A binder that lies against an exposed β-sheet must bury greasy side chains while satisfying the charges and backbone groups around them. The small ribosomal subunit protein bS6 from Bacillota posed this problem with a face on which methionine, leucine, valine and aromatic residues lay among acids and arginines.

Target sequence: MNKYEAMYVITPELEDEAVKGIIEKYTGIITANGGEIEKVDEWGRRRLAYPINYKTEGYYVLTTFAAASELPRELERNLNNDEGILRFLVVRQNG

Starting minibinder, 77 residues: GEEVEIFFPEEDLEEIEAPLAMALKEGGKGPEYAEDGVVVTFTKEQLERFLEIVEEKDIEISEDVYEKAKEELEKLQ

A model of the two together, with the target as the first chain:
């Protein structure tokens, strides 16, 4: 089991209830694939350093979790196919 | 000093948005906009983390920016 950080940015067009649904979706993907959630840190709506699809803000979520090395790829696949996700990155902690 | 400023040209901005956010988290200064890019102020720890992410995920940034960032990190040690 390794520790990972996943950051994803949810489109500002979604209301808070839909944002909550997305957070639950990705928490669920992690746990369904044998991951253990350590923390879900909602940074909230923040200004983007660079506009993405003409948007100047997004809802930032940082999730720290423990998982086998195969889980990050499955998580990335789901994030990449989600039109509600402007940007994401999944990295291993402490190298 | 304890911090270093790195300029990122406009063409790198889309790729570095996520790595910057993860490296800076709540503790760093946000980007300062310039005419053709941004200036970011890093602590040693933040710059170390940023470069670690860039290398792990093969983030495409300008080669001269990457080399400059590594050079500046060595000055902080």
């Amino acid at each position: 089991m390794n520790k990972y950080e996943a950051m994803y940015v949810i489109t500002p067009e979604l209301e808070d209830e839909a944002v909550k649904g997305i957070i639950e979706k990705y928490t669920g993907i992690i746990t369904a694939n044998g991951g253990e959630i350590e923390k879900v840190d909602e940074w909230g709506r923040r200004r983007l350093a660079y506009p993405i699809n003409y948007k100047t803000e997004g809802y930032y979520v940082l999730t720290t979790f423990a998982a086998a090395s195969e889980l990050p790829r499955e998580l990335e696949r789901n994030l990449n196919n989600d039109e509600g996700i402007l940007r994401f990155l999944v990295v291993r902690q402490n190298g | 000093g304890e911090e270093v400023e790195i300029f990122f040209p406009e063409e790198d901005l889309e790729e570095i948005e996520a790595p910057l956010a993860m490296a800076l988290k709540e503790g760093g200064k946000g980007p300062e906009y310039a005419e053709d890019g941004v200036v970011v102020t890093f602590t040693k720890e933040q710059l170390e983390r940023f470069l670690e992410i860039v290398e792990e995920k093969d983030i495409e940034i300008s080669e001269d920016v990457y080399e400059k960032a590594k050079e500046e990190l060595e000055k902080l040690q």

The binder's first helix crossed target Met7 and Leu89, while its second lay along target Val91 and Arg92. Each design was compared with the parent sequence, the best found up to that point. All structures and changes in binding were computed, and none was confirmed by experiment.

With E26K+T43N+E56Q, predicted affinity rose, and this design became the parent sequence. In a binder loop, Glu26 had paired with target Arg46; Lys26 instead paired with Asp41, lay against Trp43 and made a backbone hydrogen bond to Arg46. Binder residue 43 stayed clear of the target, and Gln56 kept the glutamate's contacts. The lysine was therefore the likeliest contributor, although it was not tested alone.

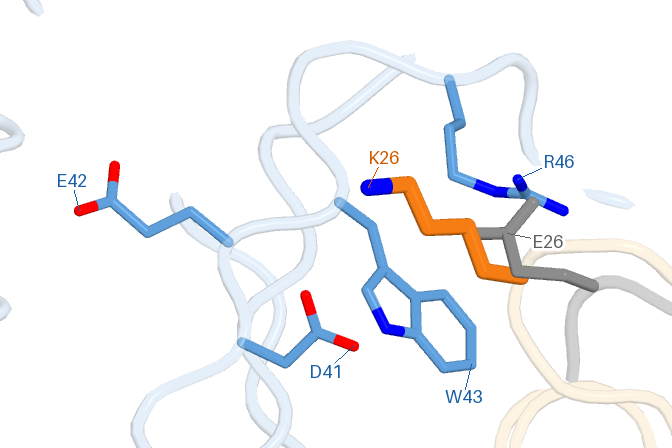
E26K beside target Asp41, Trp43 and Arg46, with the old side chain gray, the new one orange and target residues blue. In every panel, a dashed line is a polar contact in that particular model; only those that persist from model to model count as bonds in the text.

P19K was predicted to diminish binding and was dropped. Both residues, in the first helix, touched target Leu89, but binder Lys26 lost its backbone hydrogen bond. A compact, nonpolar ring may have suited the leucine better than a flexible, charged chain.

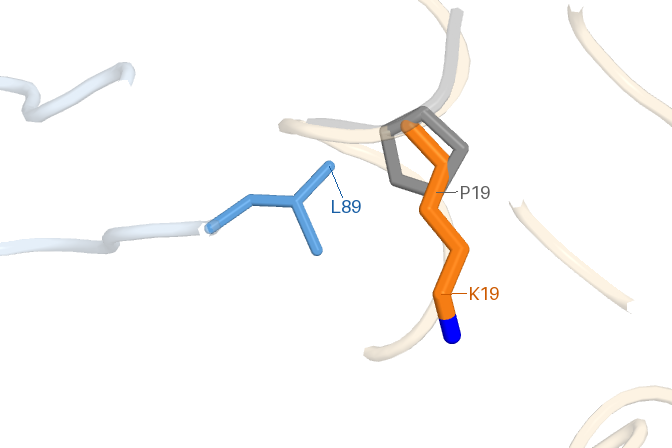
P19K beside target Leu89.

A18L was expected to enhance affinity greatly and was carried forward. Alanine in the first helix had reached only target Arg87 and Leu89, whereas leucine also met Met7, Tyr60 and Phe88. Neighboring binder Glu17 gained a salt bridge to target Arg87. The larger side chain apparently filled hydrophobic space that a methyl group had left empty.

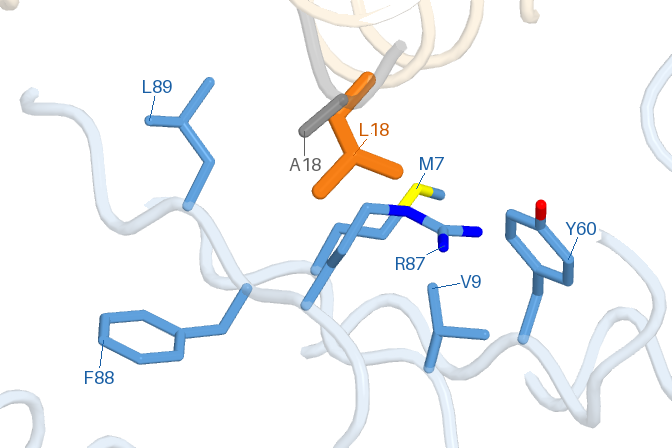
A18L among target Met7, Val9, Tyr60, Arg87, Phe88 and Leu89.

Predicted affinity fell sharply with E17D+M22Y+E52D, and the parent sequence stood. The shorter Asp17 kept a hydrogen bond to target Tyr60 but lost the salt bridge to Arg87, and Asp52 nearly let go of target Asn94. Tyr22 added hydrogen bonds to the target backbone, while binder Lys25 lost its pairing with target Glu5. The broken ion pairs may have outweighed the new contacts.

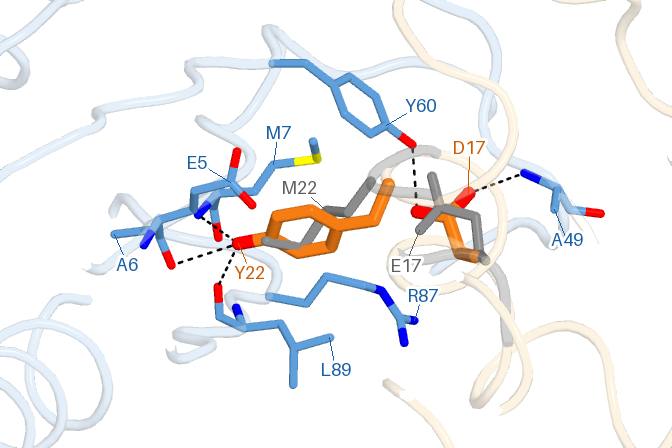
M22Y and E17D near target Glu5, Met7, Tyr60, Arg87 and Leu89.

E10W+L13N+K25I ranked far lower and was discarded. Trp10 exchanged target Ile52 for Pro51, and Asn13 put a polar amide against target Tyr50, where leucine had been. In the loop, Ile25 retained target Leu62 but gave up Trp43 and the salt bridge to Glu5. Lysine had offered both a hydrocarbon stem and a charged tip, and isoleucine could imitate only the stem.

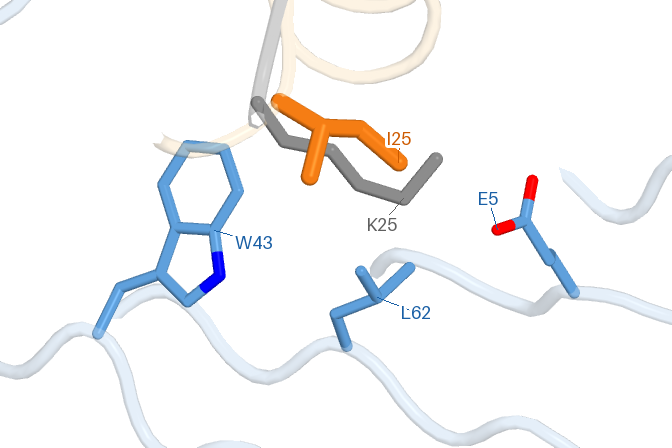
K25I near target Glu5, Trp43 and Leu62.

M22N+K25M+K57F also ranked far lower and was not kept. The binder could not be placed reliably, so its new contacts were unknown. The mutations removed the methionine that had covered target Met7 and Leu89, together with the lysines that had paired with target Glu5 and Glu76.

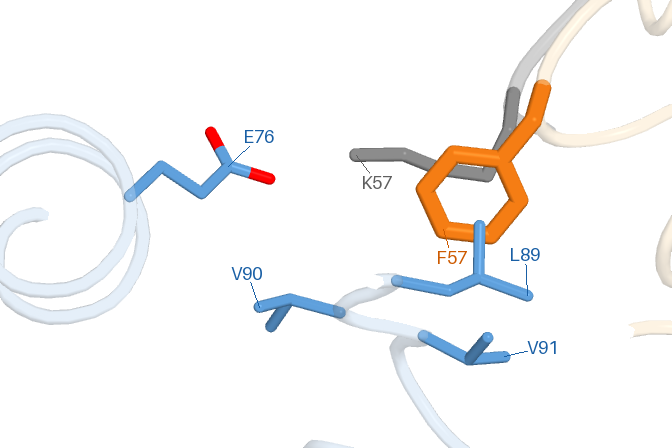
K57F with target Glu76, Leu89, Val90 and Val91.

The reversion Q56E left predicted affinity essentially unchanged, and glutamine stayed. Either residue in the second helix rested against target Val91 and Arg92 and hydrogen-bonded to the Arg92 backbone. Charge seemed to matter little here, further suggesting that Lys26 had supplied the earlier gain.

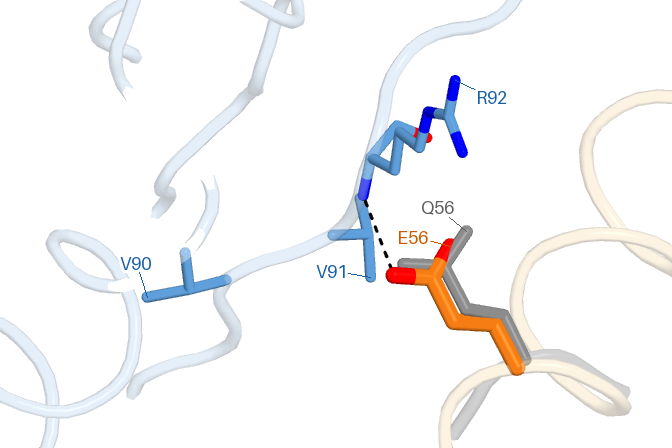
Q56E beside target Val90, Val91 and Arg92.

E17R+P19D+K25N was predicted to diminish binding severely and was set aside. The binder shifted: Arg17 only grazed target Phe88 and Leu89, Asp19 moved to Ala49 and Tyr60, and Asn25 held no lasting contact. Binder Tyr33 also lost its hold on the target's Ala49 backbone. Replacing the acidic partner of target Arg87 with another cation plausibly helped dislodge the helix.

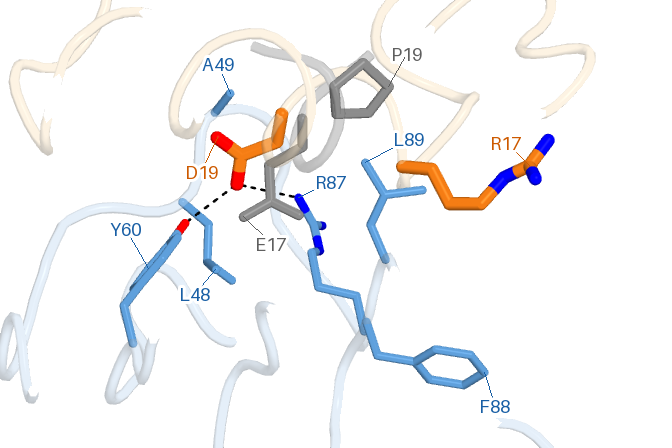
E17R and P19D, with the old binder laid onto the new pose, near target Ala49, Tyr60, Arg87, Phe88 and Leu89.

A21M+G30P+E35K was expected to enhance affinity and became the parent sequence. Met21, in the first helix, kept alanine's contacts with target Met7 and Trp43 and extended to Tyr60. Elsewhere, binder Glu10 gained a hydrogen bond to target Asn53, and binder Leu13 reached target Tyr54. Loop positions 30 and 35 remained off the interface, so better filling by methionine was the simplest explanation, though indirect loop effects could not be excluded.

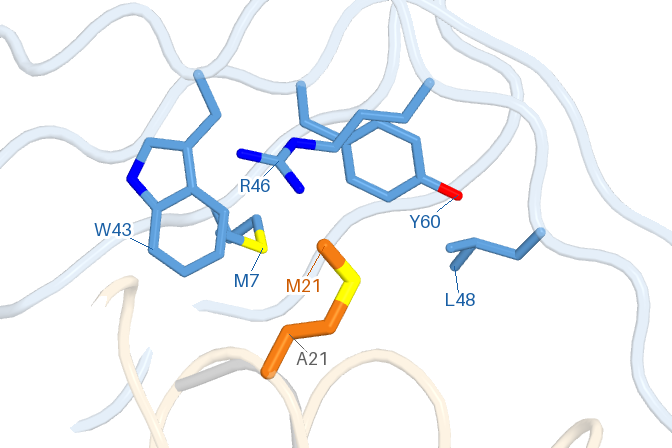
A21M near target Met7, Trp43, Leu48 and Tyr60.

For L13K+M21Y+K26E, predicted affinity fell, and the mutations were dropped. Tyr21 kept the methionine's partners, but Lys13 withdrew from target Tyr50 and Tyr54. Glu26 placed a negative charge near target Asp41, where lysine had formed a salt bridge. Lost aromatic contact and charge repulsion were both plausible costs.

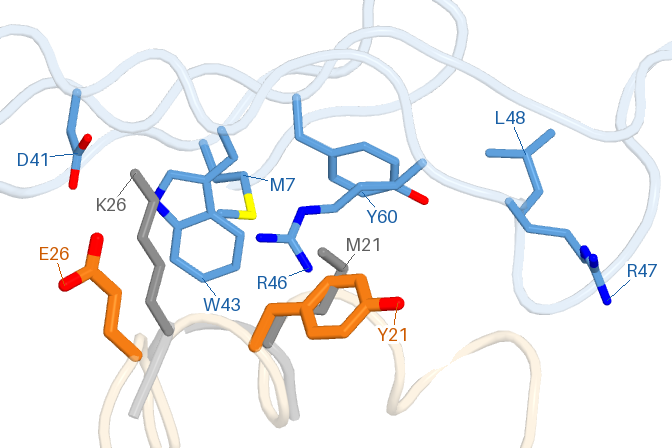
M21Y and K26E near target Met7, Asp41, Trp43 and Tyr60.

M21P+K35E+Q56E ranked lower and was not retained. Pro21 touched target Trp43 and Leu48 but lost Met7 and Tyr60, and proline can also distort a helix. Binder residue 35 remained away from the target, and Q56E had been neutral alone, which pointed to the proline as the likely cause.

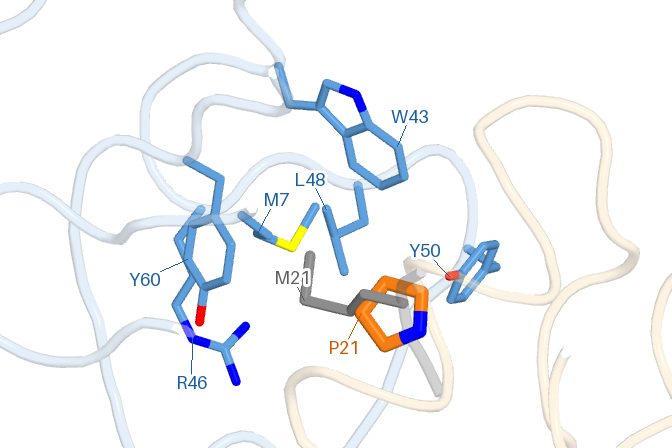
M21P near target Met7, Trp43, Leu48 and Tyr60.

L18F+V38T+R49Q was expected to reduce affinity substantially, leaving the parent sequence in place. Phe18 kept all of leucine's partners and added target Val9, while Thr38, in a binder strand, lost target Tyr50. In the second helix, Gln49 hydrogen-bonded to target Gln93 but surrendered arginine's bonds to Glu5 and the Arg92 backbone. The ring may have crowded its pocket, but its effect could not be separated from those losses.

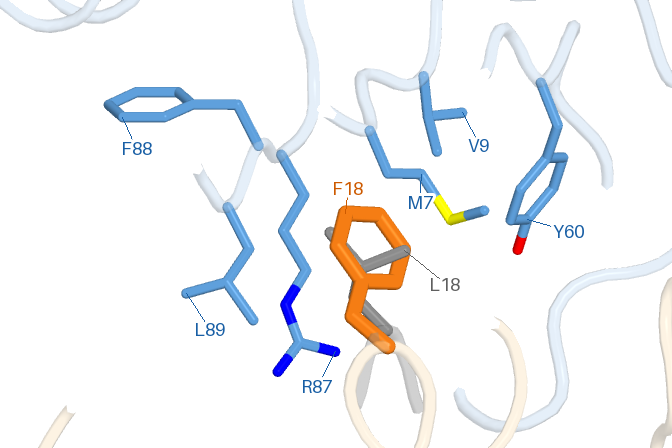
L18F among target Met7, Val9, Tyr60, Arg87, Phe88 and Leu89.

With R49Y, predicted affinity held about level, and arginine was retained. Tyrosine replaced the salt bridge to target Glu5 with a hydrogen bond and leaned against Val91. A positive charge was thus apparently dispensable here when the replacement still reached Glu5 and covered nearby surface.

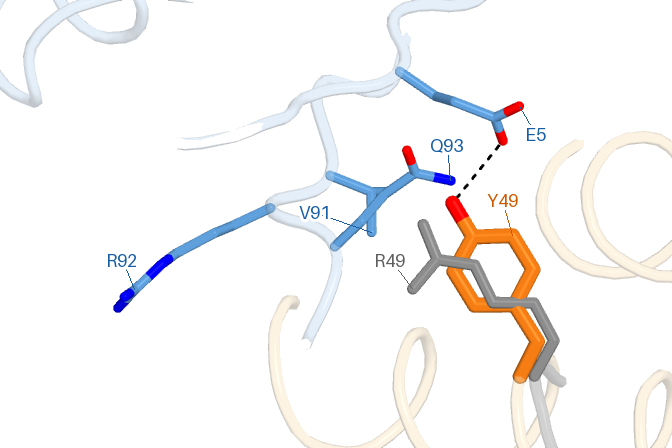
R49Y near target Glu5, Val91, Arg92 and Gln93.

L13M ranked alongside the parent sequence and was not adopted. Methionine preserved the contacts with target Tyr50 and Tyr54 and added Pro51. Either flexible nonpolar chain seemed adequate against these rings.

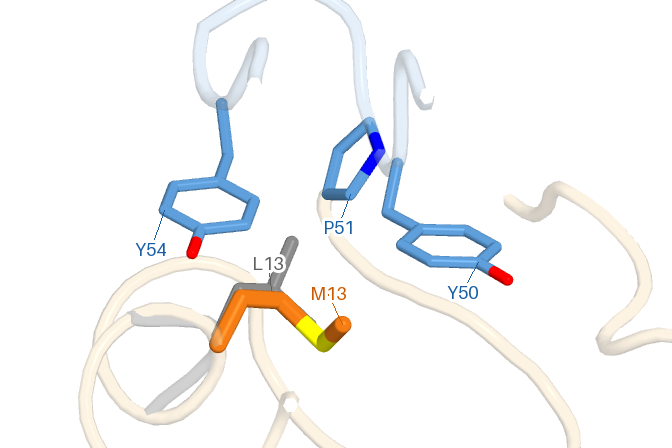
L13M beside target Tyr50, Pro51 and Tyr54.

Predicted affinity fell steeply with E14L+Y33T+K57F, which was discarded. Leu14 touched target Tyr54 as glutamate had, but Thr33, in a binder strand, lost the hydrogen bond to the target's Ala49 backbone and scarcely reached Tyr50 or Pro51. Phe57 still covered target Leu89 and Val91, yet could neither pair with Glu76 nor bond to the Val90 backbone. Polar anchors on both flanks were lost together, which probably explained the fall.

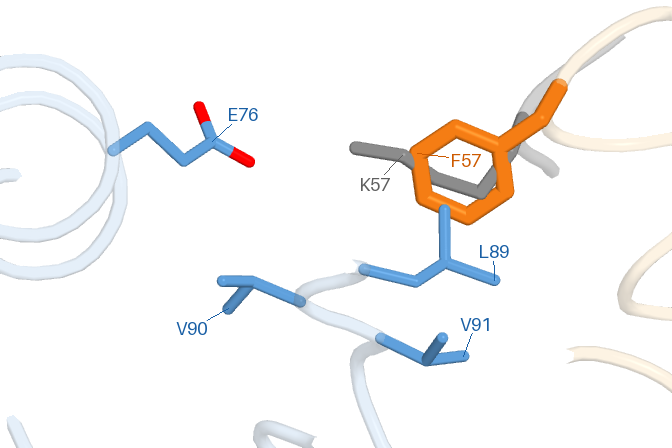
K57F beside target Glu76, Leu89, Val90 and Val91.

E52F made no appreciable difference to predicted affinity and was not carried forward. In the second helix, a hydrogen bond to target Asn94 gave way to ring contacts with Gln93 and Asn94, apparently an even exchange at the rim.

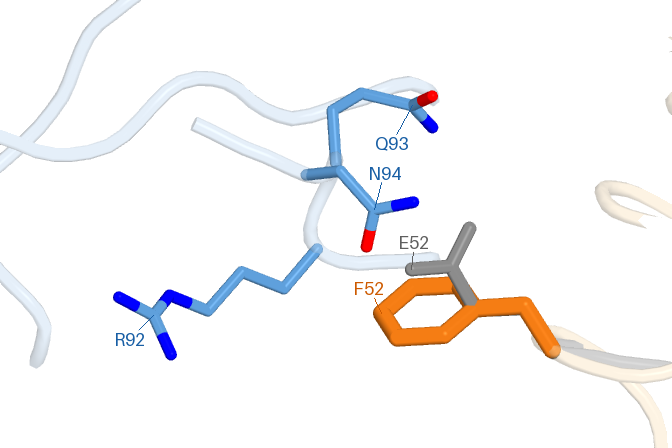
E52F near target Arg92, Gln93 and Asn94.

The best design overall carried A18L+A21M+E26K+G30P+E35K+T43N+E56Q. It ranked far higher than the starting binder, and its interface was modelled with confidence.

Final sequence: GEEVEIFFPEEDLEEIELPLMMALKKGGKPPEYAKDGVVVTFNKEQLERFLEIVEQKDIEISEDVYEKAKEELEKLQ

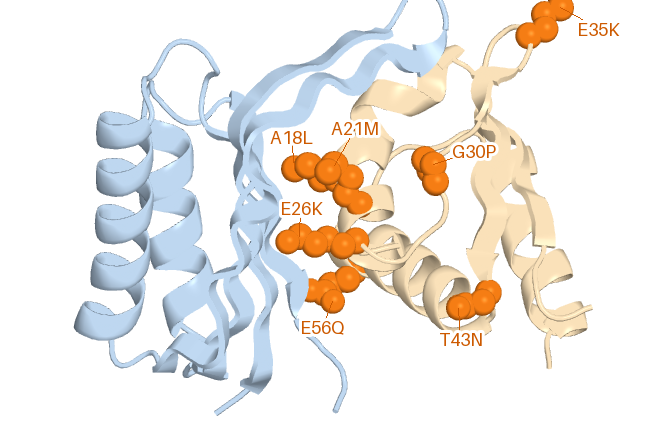
The final complex, with the target pale blue, the binder pale orange and side chains that differ from the start as orange spheres.

The predictions favored a hydrophobic center on the first helix, laid across target Met7, Trp43, Tyr60 and Leu89. Leucine at binder position 18 had the clearest support, having given a large predicted gain alone, with Pro19, Met21 and Met22 around it. Leucine or methionine at position 13, together with Tyr33 and Val38, covered the target's Tyr50 region.

Around that center, the predictions favored long, complementary side chains: binder Glu17 for target Arg87 and Tyr60, Lys25 for Glu5, Lys26 for Asp41, and Lys57 for Glu76. Binder Tyr33 and Lys57 also secured exposed target backbone. Evidence for these assignments came from combined mutations and was less certain. Binder positions 49, 52 and 56 tolerated replacements that preserved or exchanged contacts.

The changes to avoid, on these predictions, were lysine at binder position 19 and, more tentatively, proline at 21, polar residues at 13, a shortened or reversed charge at 17, an acid facing target Asp41, and nonpolar substitutes for the salt-bridging lysines.